Client: My target is the ribosomal silencing factor RsfS from Bacillota, or possibly one domain of it: MEIREVILKAISEKKGYDIKDYDTTSLTPFMDHMIIASTNNTRQNYSICQNIKDRLRENGYKLDFKVEGDADSRWLLIDLKDIVVHLFVREERQVYQMDRLYADVPVETYDL

The starting binder is an antibody Fv, numbered sequentially along each chain: VH: EVQLVESGGGLVKPGGSLKLSCTASGFRFFLFWFSWVRQTPEKRLEWVAFISPLSNIIYYPDTVKGRFTISRDNAENTLYLQMSSLKSEDTAIYYCARQAPGVLDYWGLGTTLTVSS VL: DIQMTQSPSSLSASLGGRVTITCKASQDIGKRVAWYQHKPGKGPRLLIHYASSLQPGIPSRFSGSGSGRDYSFSISNLEPEDVATYYCLQEGLPISFGAGTKLELK

Modelled complex:
Amino acid sequence: MEIREVILKAISEKKGYDIKDYDTTSLTPFMDHMIIASTNNTRQNYSICQNIKDRLRENGYKLDFKVEGDADSRWLLIDLKDIVVHLFVREERQVYQMDRLYADVPVETYDL
Amino acid sequence: EVQLVESGGGLVKPGGSLKLSCTASGFRFFLFWFSWVRQTPEKRLEWVAFISPLSNIIYYPDTVKGRFTISRDNAENTLYLQMSSLKSEDTAIYYCARQAPGVLDYWGLGTTLTVSS
Amino acid sequence: DIQMTQSPSSLSASLGGRVTITCKASQDIGKRVAWYQHKPGKGPRLLIHYASSLQPGIPSRFSGSGSGRDYSFSISNLEPEDVATYYCLQEGLPISFGAGTKLELK
Repeated sequence: MEIREVILKAISEKKGYDIKDYDTTSLTPFMDHMIIASTNNTRQNYSICQNIKDRLRENGYKLDFKVEGDADSRWLLIDLKDIVVHLFVREERQVYQMDRLYADVPVETYDL
Repeated sequence: EVQLVESGGGLVKPGGSLKLSCTASGFRFFLFWFSWVRQTPEKRLEWVAFISPLSNIIYYPDTVKGRFTISRDNAENTLYLQMSSLKSEDTAIYYCARQAPGVLDYWGLGTTLTVSS
Repeated sequence: DIQMTQSPSSLSASLGGRVTITCKASQDIGKRVAWYQHKPGKGPRLLIHYASSLQPGIPSRFSGSGSGRDYSFSISNLEPEDVATYYCLQEGLPISFGAGTKLELK
């Protein structure tokens, strides 16, 4: 299973929602994809982060799993080098308007 | 490990210009928002400028809008503040600060600007 | 813009004591408050984010609490190294700062 599919499925399994996958290759050489998802609380945020880590390991990916934030954070940044994942408790996503940064790039919505 | 180093401060006459730089290391610079924040002689902290990772969202308070320009070079891991039409009230220690989503988590040591005749 | 009213402007306390600093926001800010320590010649140091979450490496004698518009920051078991100016910050776009509290030891 492709790494992005593993990540998107891991988010969905823990009930992350409003999941968007932005293709950033035209904007920067430093990453290929930005995935942004919403959660309802910090416990769900952190649970999704851990599920991404577990599912990547189970699918044979050996990645340096770097996270900005902790179990109390309403916004987690997961740096997987070519793929960067942002997990927001819903209110935080609206405050920072992260989706607007990437409004002009190809995007796919993942609703499952 | 995370380091932010400001430079370019100095003494300038009113009406003058100066460009500040902030060099970053120990992290992936392009992932983060940055702010310039200044400390006035009265010890108040004032936000001066904000820039998004792609430079497509930029904010200034009215006190500096039109006179200051924030920019970044993601290939060189460097943040800039171009200041013009400087006034005595711009005298301050200028800090660059990394904004993790939601918080300014690392700051530099600052560089001092003095605007005086 | 959101205003942060920080009190007191200065404090004097004894070694081993406890101090509390408050910030009141002009509106409900949903715990988006950070607390910073600032010493001359150094950059501000983040101590607490999201009202009560302690940064890695920060001693547990620093603490924060609050909700809505009303937030508190405390230092227990005061040590000489705690002499500094402390600031609250509202986390958002744009950010805004409290006026600061200078802490001195008796």

Where does it sit on the target?

Consultant: It spans the target's strand residues E68, W75, L77 and D79, loop residues such as F30, R74 and K81, and a largely helical stretch from E91 to Y102. All structures and outcomes here are computed predictions, not laboratory measurements.

Client: True or false: relative to the starting design, heavy R28Y is predicted to favor binding.

Consultant: False; it strongly disfavors predicted binding. In CDR-H1, the arginine forms a salt bridge with target D79, hydrogen-bonds to the backbone of target F30 and K81, and lies against D79 and K81. Tyrosine merely rests on D79, so the lost charge and hydrogen bonds probably explain the drop.

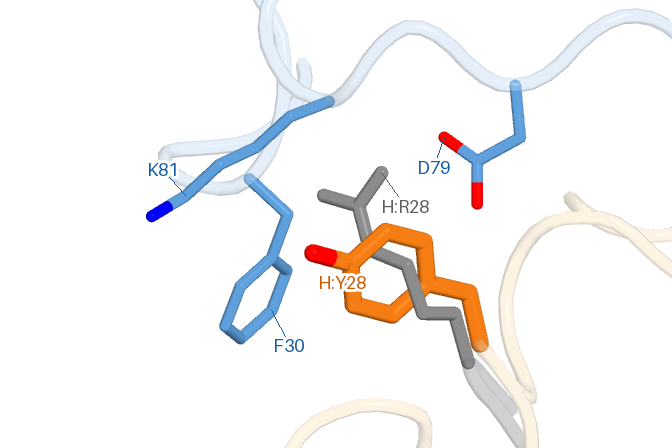
Heavy R28Y near target F30, D79 and K81, with the old side chain gray, the new one orange and target residues blue. Throughout, dashed lines are the polar contacts of just the one model drawn; the description keeps to bonds found in a majority of the models.

Client: How do heavy R28Q and N56Y together affect predicted binding strength?

Consultant: It falls sharply, and the pose shifts. Glutamine is polar but shorter and uncharged, and only grazes target D79. In CDR-H2, tyrosine still touches target L101 but lacks the asparagine's hydrogen bond to that backbone. Either loss could contribute.

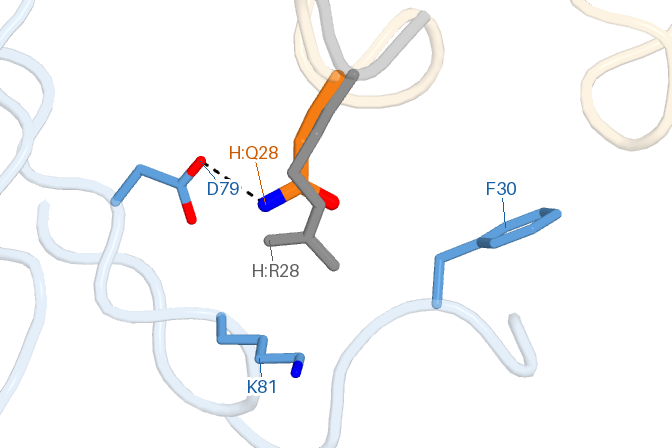
Heavy R28Q beside target F30, D79 and K81.

Client: True or false: heavy R28F with G102V would cost predicted binding.

Consultant: True, a great deal. Phenylalanine leans on target F30 without the arginine's polar bonds. In CDR-H3, where glycine skims target W75 and Y96, valine gains a backbone hydrogen bond to Y96. Heavy F32 reaches target L77, but heavy W33 leaves target W75 and M98.

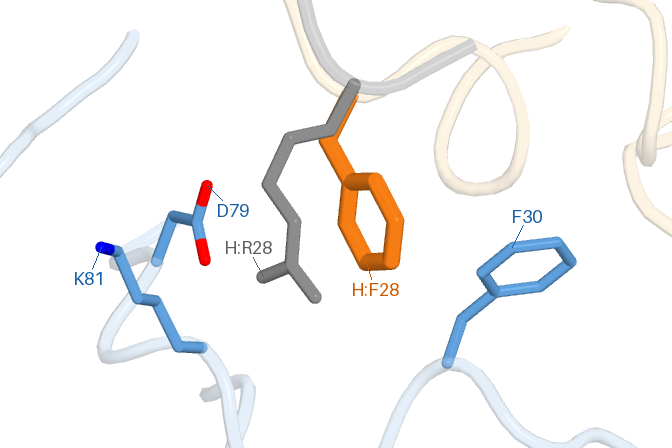
Heavy R28F with target F30, D79 and K81.

Client: Would you keep the heavy F32L and I57T variant or drop it?

Consultant: Drop it; predicted binding suffers. Heavy F32 lies against target E68, whereas leucine just brushes target L77. Threonine nearly loses the isoleucine's contact with target L101, although heavy S52 now meets that leucine. Both side chains shrink, which plausibly loosens the fit.

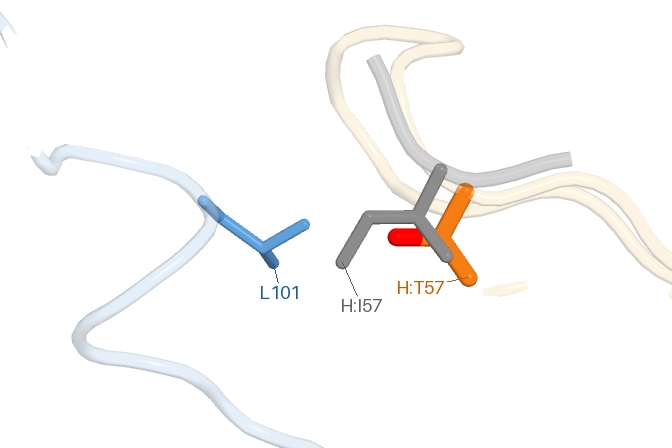
Heavy I57T next to target L101.

Client: Does heavy R28W reduce predicted binding?

Consultant: Yes, greatly, though the placement is too uncertain to describe new contacts. Tryptophan cannot form the salt bridge with target D79, and neither can any other replacement tried here, which suggests the site wants arginine's charge and reach.

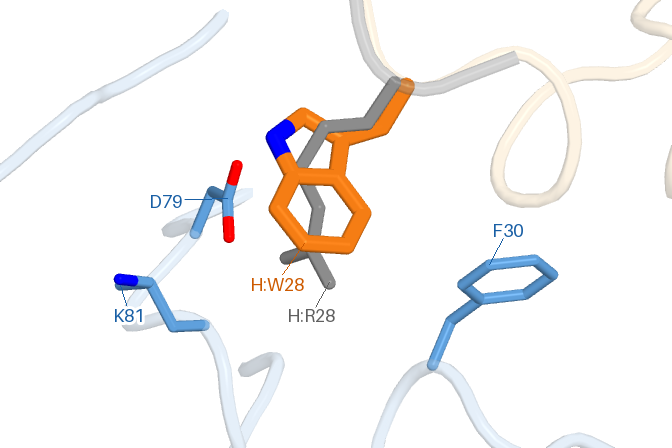
Heavy R28W and target F30, D79 and K81.

Client: True or false: heavy I57Y with R98Y should favor binding in the prediction.

Consultant: False; it disfavors predicted binding. Heavy Y57 extends the isoleucine's contact from target L101 to R100 as well. Heavy Y98 makes no lasting contact, however, where the arginine pairs with target E68. That lost salt bridge is a plausible cause, even though heavy D105 no longer sits close to the like-charged E68.

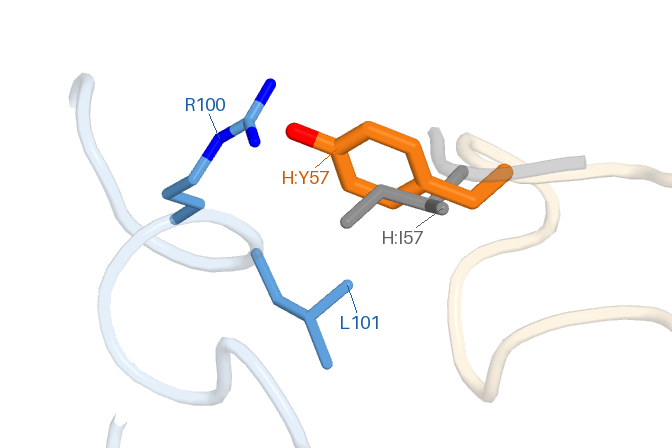
Heavy I57Y alongside target R100 and L101.

Client: What is the predicted impact of heavy P53S with A100G?

Consultant: Predicted binding strength increases, making this the running best. Serine grazes target L101 and Y102, where proline grazes only L101. Glycine brushes target W75, where alanine has no steady contact. Elsewhere, heavy F32 gains target L77, heavy W33 gains target Y96, and light E91 forms a backbone hydrogen bond to Y96. More flexible loops may let these neighbors settle, but neither replacement is tested alone.

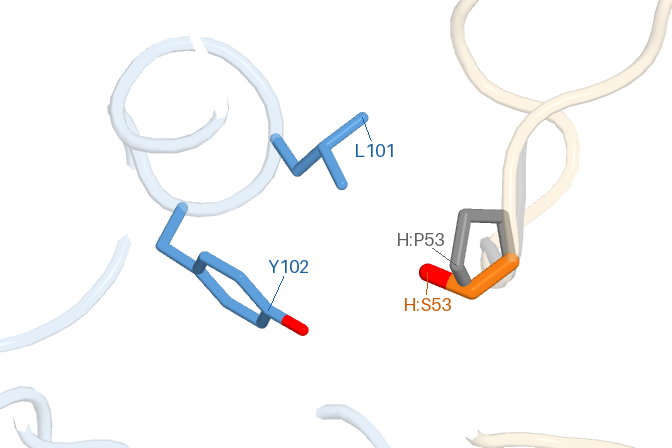
Heavy P53S near target L101 and Y102.

Client: True or false: adding heavy W33F would cost some predicted binding.

Consultant: False; predicted binding is retained, and the running best stands. The smaller CDR-H1 ring keeps target W75, M98 and L101 but loses Y96, while heavy Y59 gains a hydrogen bond to target Q97. Phenylalanine seems large enough for this greasy patch.

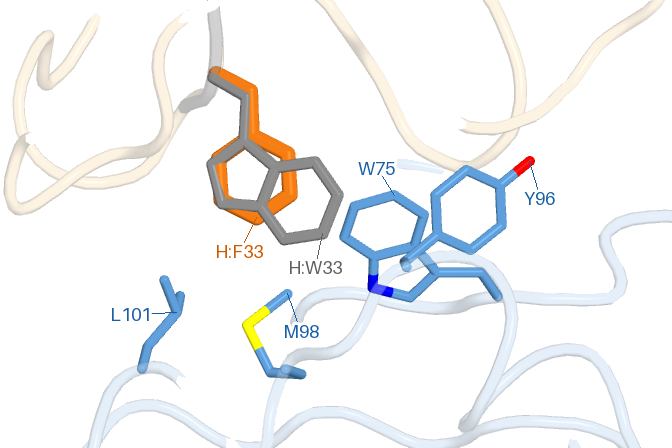
Heavy W33F among target W75, Y96, M98 and L101.

Client: Would you keep light Y50F or drop it?

Consultant: Either way; predicted binding hardly shifts, so it is not carried forward. The CDR-L2 ring still lies against target R74 but loses its hydrogen bond, suggesting the hydroxyl is dispensable. Heavy S52 gains target L101, and light E91 loses its bond to target Y96.

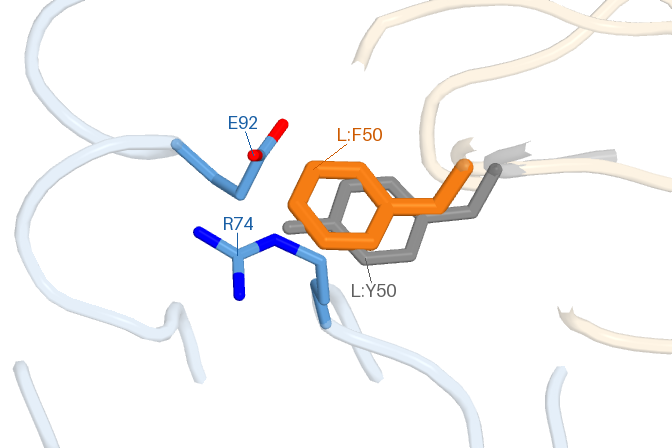
Light Y50F with target R74 and E92.

Client: Does heavy P101L reduce predicted binding?

Consultant: No, it increases it, and joins the running best. In CDR-H3, both proline and leucine rest on target E68 and W75, and light E91 again loses its bond to target Y96. The contacts alone don't explain the gain, though leucine may fit the tryptophan's flat face better.

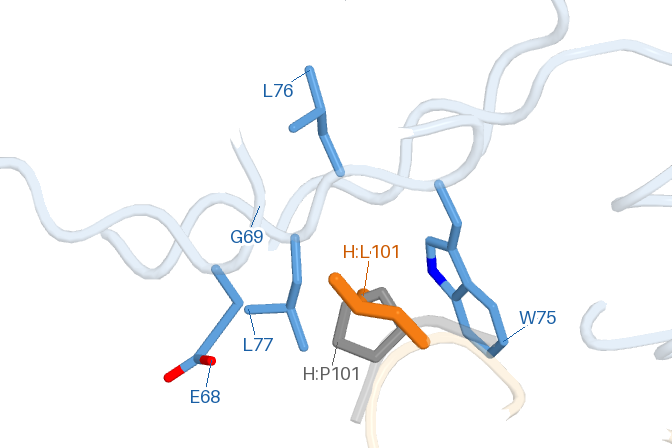
Heavy P101L beside target E68, G69, W75, L76 and L77.

Client: True or false: relative to the running best, heavy W33F with light P94E is expected to favor binding.

Consultant: True in the prediction, and both are carried forward. Of the tryptophan's partners, target W75, Y96, M98 and L101, phenylalanine keeps only L101. Light position 94, in CDR-L3, has no steady contact before or after. Heavy Y59 now hydrogen-bonds to target Q97, and light L93 rests against Q97, so the benefit may be indirect. W33F alone is neutral in an earlier design, but that background differs, leaving the credit uncertain.

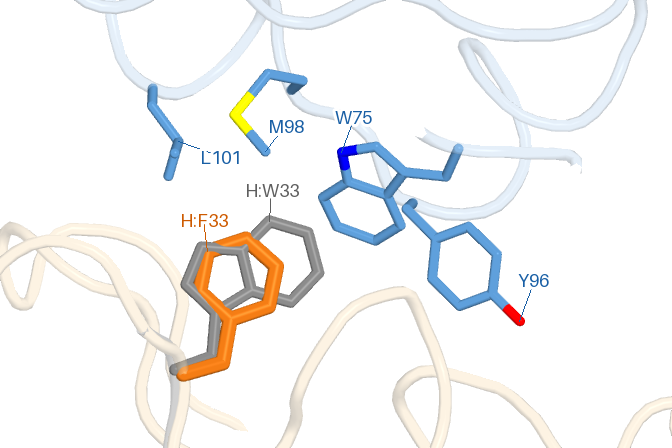
Heavy W33F with target W75, Y96, M98 and L101.

Client: What does light R32N do to predicted binding strength?

Consultant: It decreases. This CDR-L1 arginine pairs with target E92 and covers V95, despite sitting near the positive target R74. Asparagine scarcely reaches E92 or V95, so it is probably too short. Heavy Y59 also loses its bond to target Q97, while heavy G102 gains a backbone bond to target Y96.

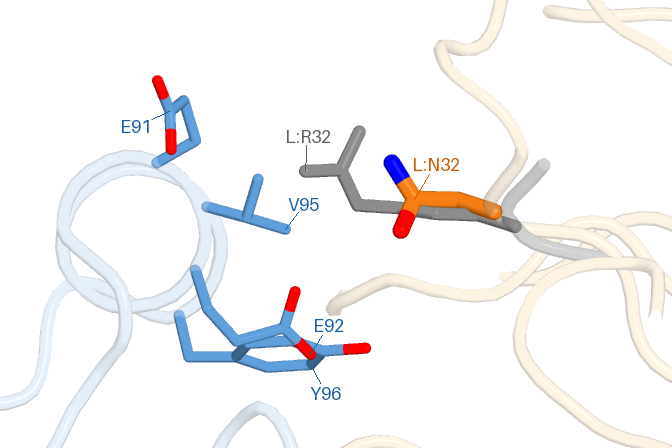
Light R32N near target E91, E92, V95 and Y96.

Client: True or false: heavy F33I with S52G would cost predicted binding.

Consultant: True, some is lost. Isoleucine gives up the ring's contact with target L101, which glycine, like serine, only grazes. Heavy S53 and G102 gain hydrogen bonds to target Y102 and Y96 respectively, but heavy Y59 loses its bond to target Q97. The missing ring may matter, though this trial doesn't isolate it.

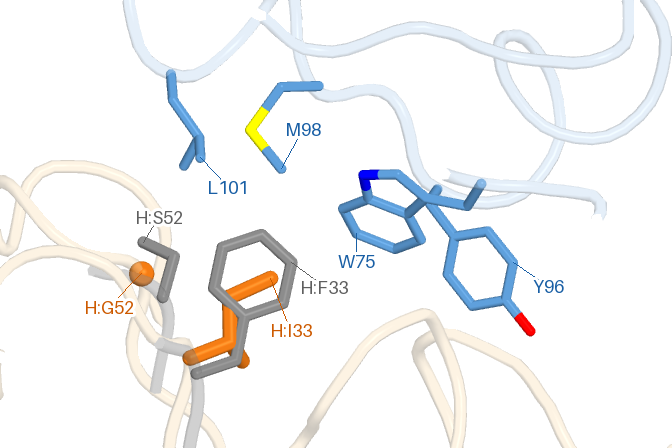
Heavy F33I and S52G with target W75, Y96, M98 and L101.

Client: Is heavy F32Y one to keep or drop?

Consultant: Either way; predicted binding stays level, and the running best is unchanged. Tyrosine trades phenylalanine's packing on target E68 for a hydrogen bond, and heavy G102 gains its backbone bond to target Y96. An acid already exposed to water may gain little from a new polar partner.

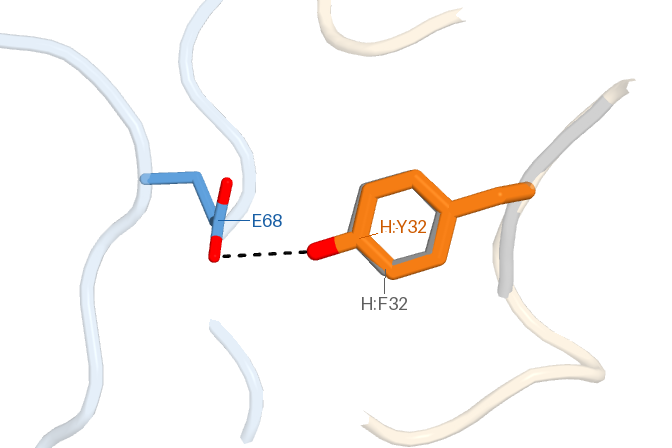
Heavy F32Y beside target E68.

Client: Does heavy F32Y with light S53K reduce predicted binding?

Consultant: No, it holds, without displacing the running best. Heavy Y32 and G102 bond as in the previous trial. Light S53 has no steady contact, whereas lysine forms a salt bridge with target D70 and touches D72. This pairing at the rim may be too exposed to add much.

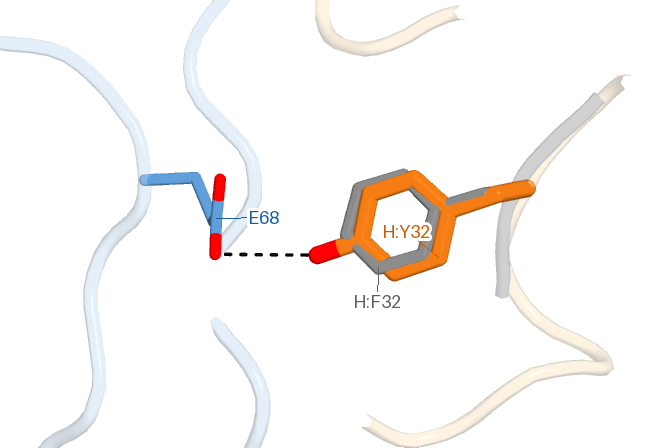
Heavy F32Y next to target E68.

Client: True or false: heavy F32Y with light R32Y would favor predicted binding.

Consultant: False; it is essentially unaffected. Light Y32 swaps the salt bridge to target E92 for a hydrogen bond, lies against E92 and V95, and removes the like charge near target R74. Since asparagine fares worse, reach seems more important here than charge. Heavy Y32 bonds to target E68 and touches E68 and L77, and heavy G102 again bonds to target Y96. Heavy L31 loses target L77, and heavy Y59 loses its bond to target Q97.

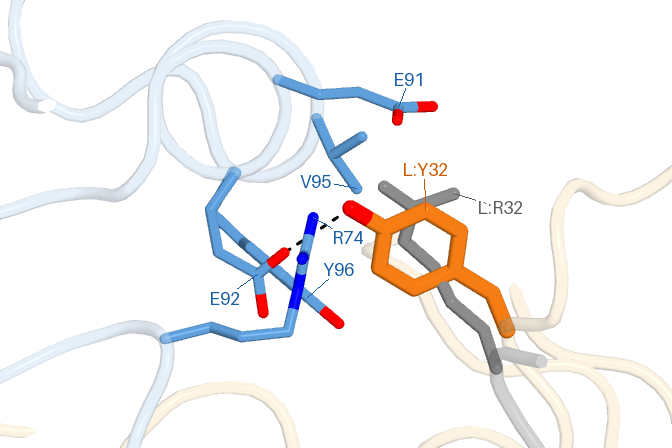
Light R32Y among target R74, E91, E92, V95 and Y96.

Client: Which design is best overall?

Consultant: The one carrying heavy W33F, P53S, A100G and P101L with light P94E. Its predicted binding is far better than the start's, and its modelled interface is confident.

Final sequence: VH: EVQLVESGGGLVKPGGSLKLSCTASGFRFFLFFFSWVRQTPEKRLEWVAFISSLSNIIYYPDTVKGRFTISRDNAENTLYLQMSSLKSEDTAIYYCARQGLGVLDYWGLGTTLTVSS VL: DIQMTQSPSSLSASLGGRVTITCKASQDIGKRVAWYQHKPGKGPRLLIHYASSLQPGIPSRFSGSGSGRDYSFSISNLEPEDVATYYCLQEGLEISFGAGTKLELK

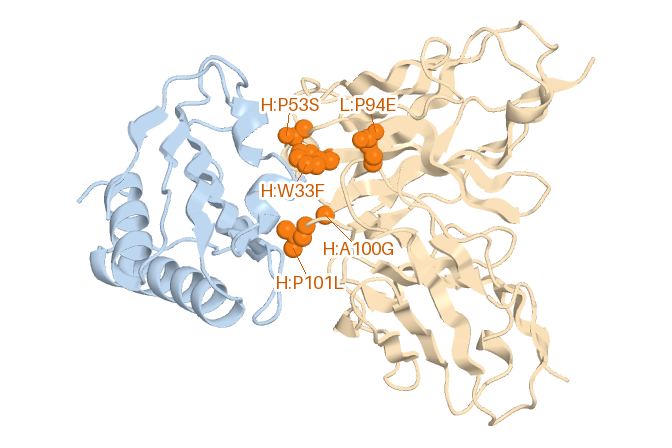
The whole final complex, with the target pale blue, the binder pale orange and side chains that differ from the start as orange spheres.

Client: So what does this target want from a binder?

Consultant: The predictions most clearly favor arginine at heavy 28, bonding to target D79 and the nearby backbone. They also favor leucine at heavy 101 against target W75, an aromatic ring at heavy 32 by target E68, and a long side chain, arginine or tyrosine, at light 32 over target E92 and V95.

Less certainly, because the replacements come in pairs, they favor heavy R98 opposite target E68, and a ring at heavy 33 with heavy N56 and I57 around target L101. The same caution applies to small residues at heavy 53 and 100 and glutamate at light 94. Heavy F30 and L31 supply hydrophobic contacts but are untested.

Avoid neutral replacements at heavy 28 and shortening light 32, and be wary of trimming the side chains around target L101. Extra polar contacts at heavy 32 or light 53 bring no predicted gain.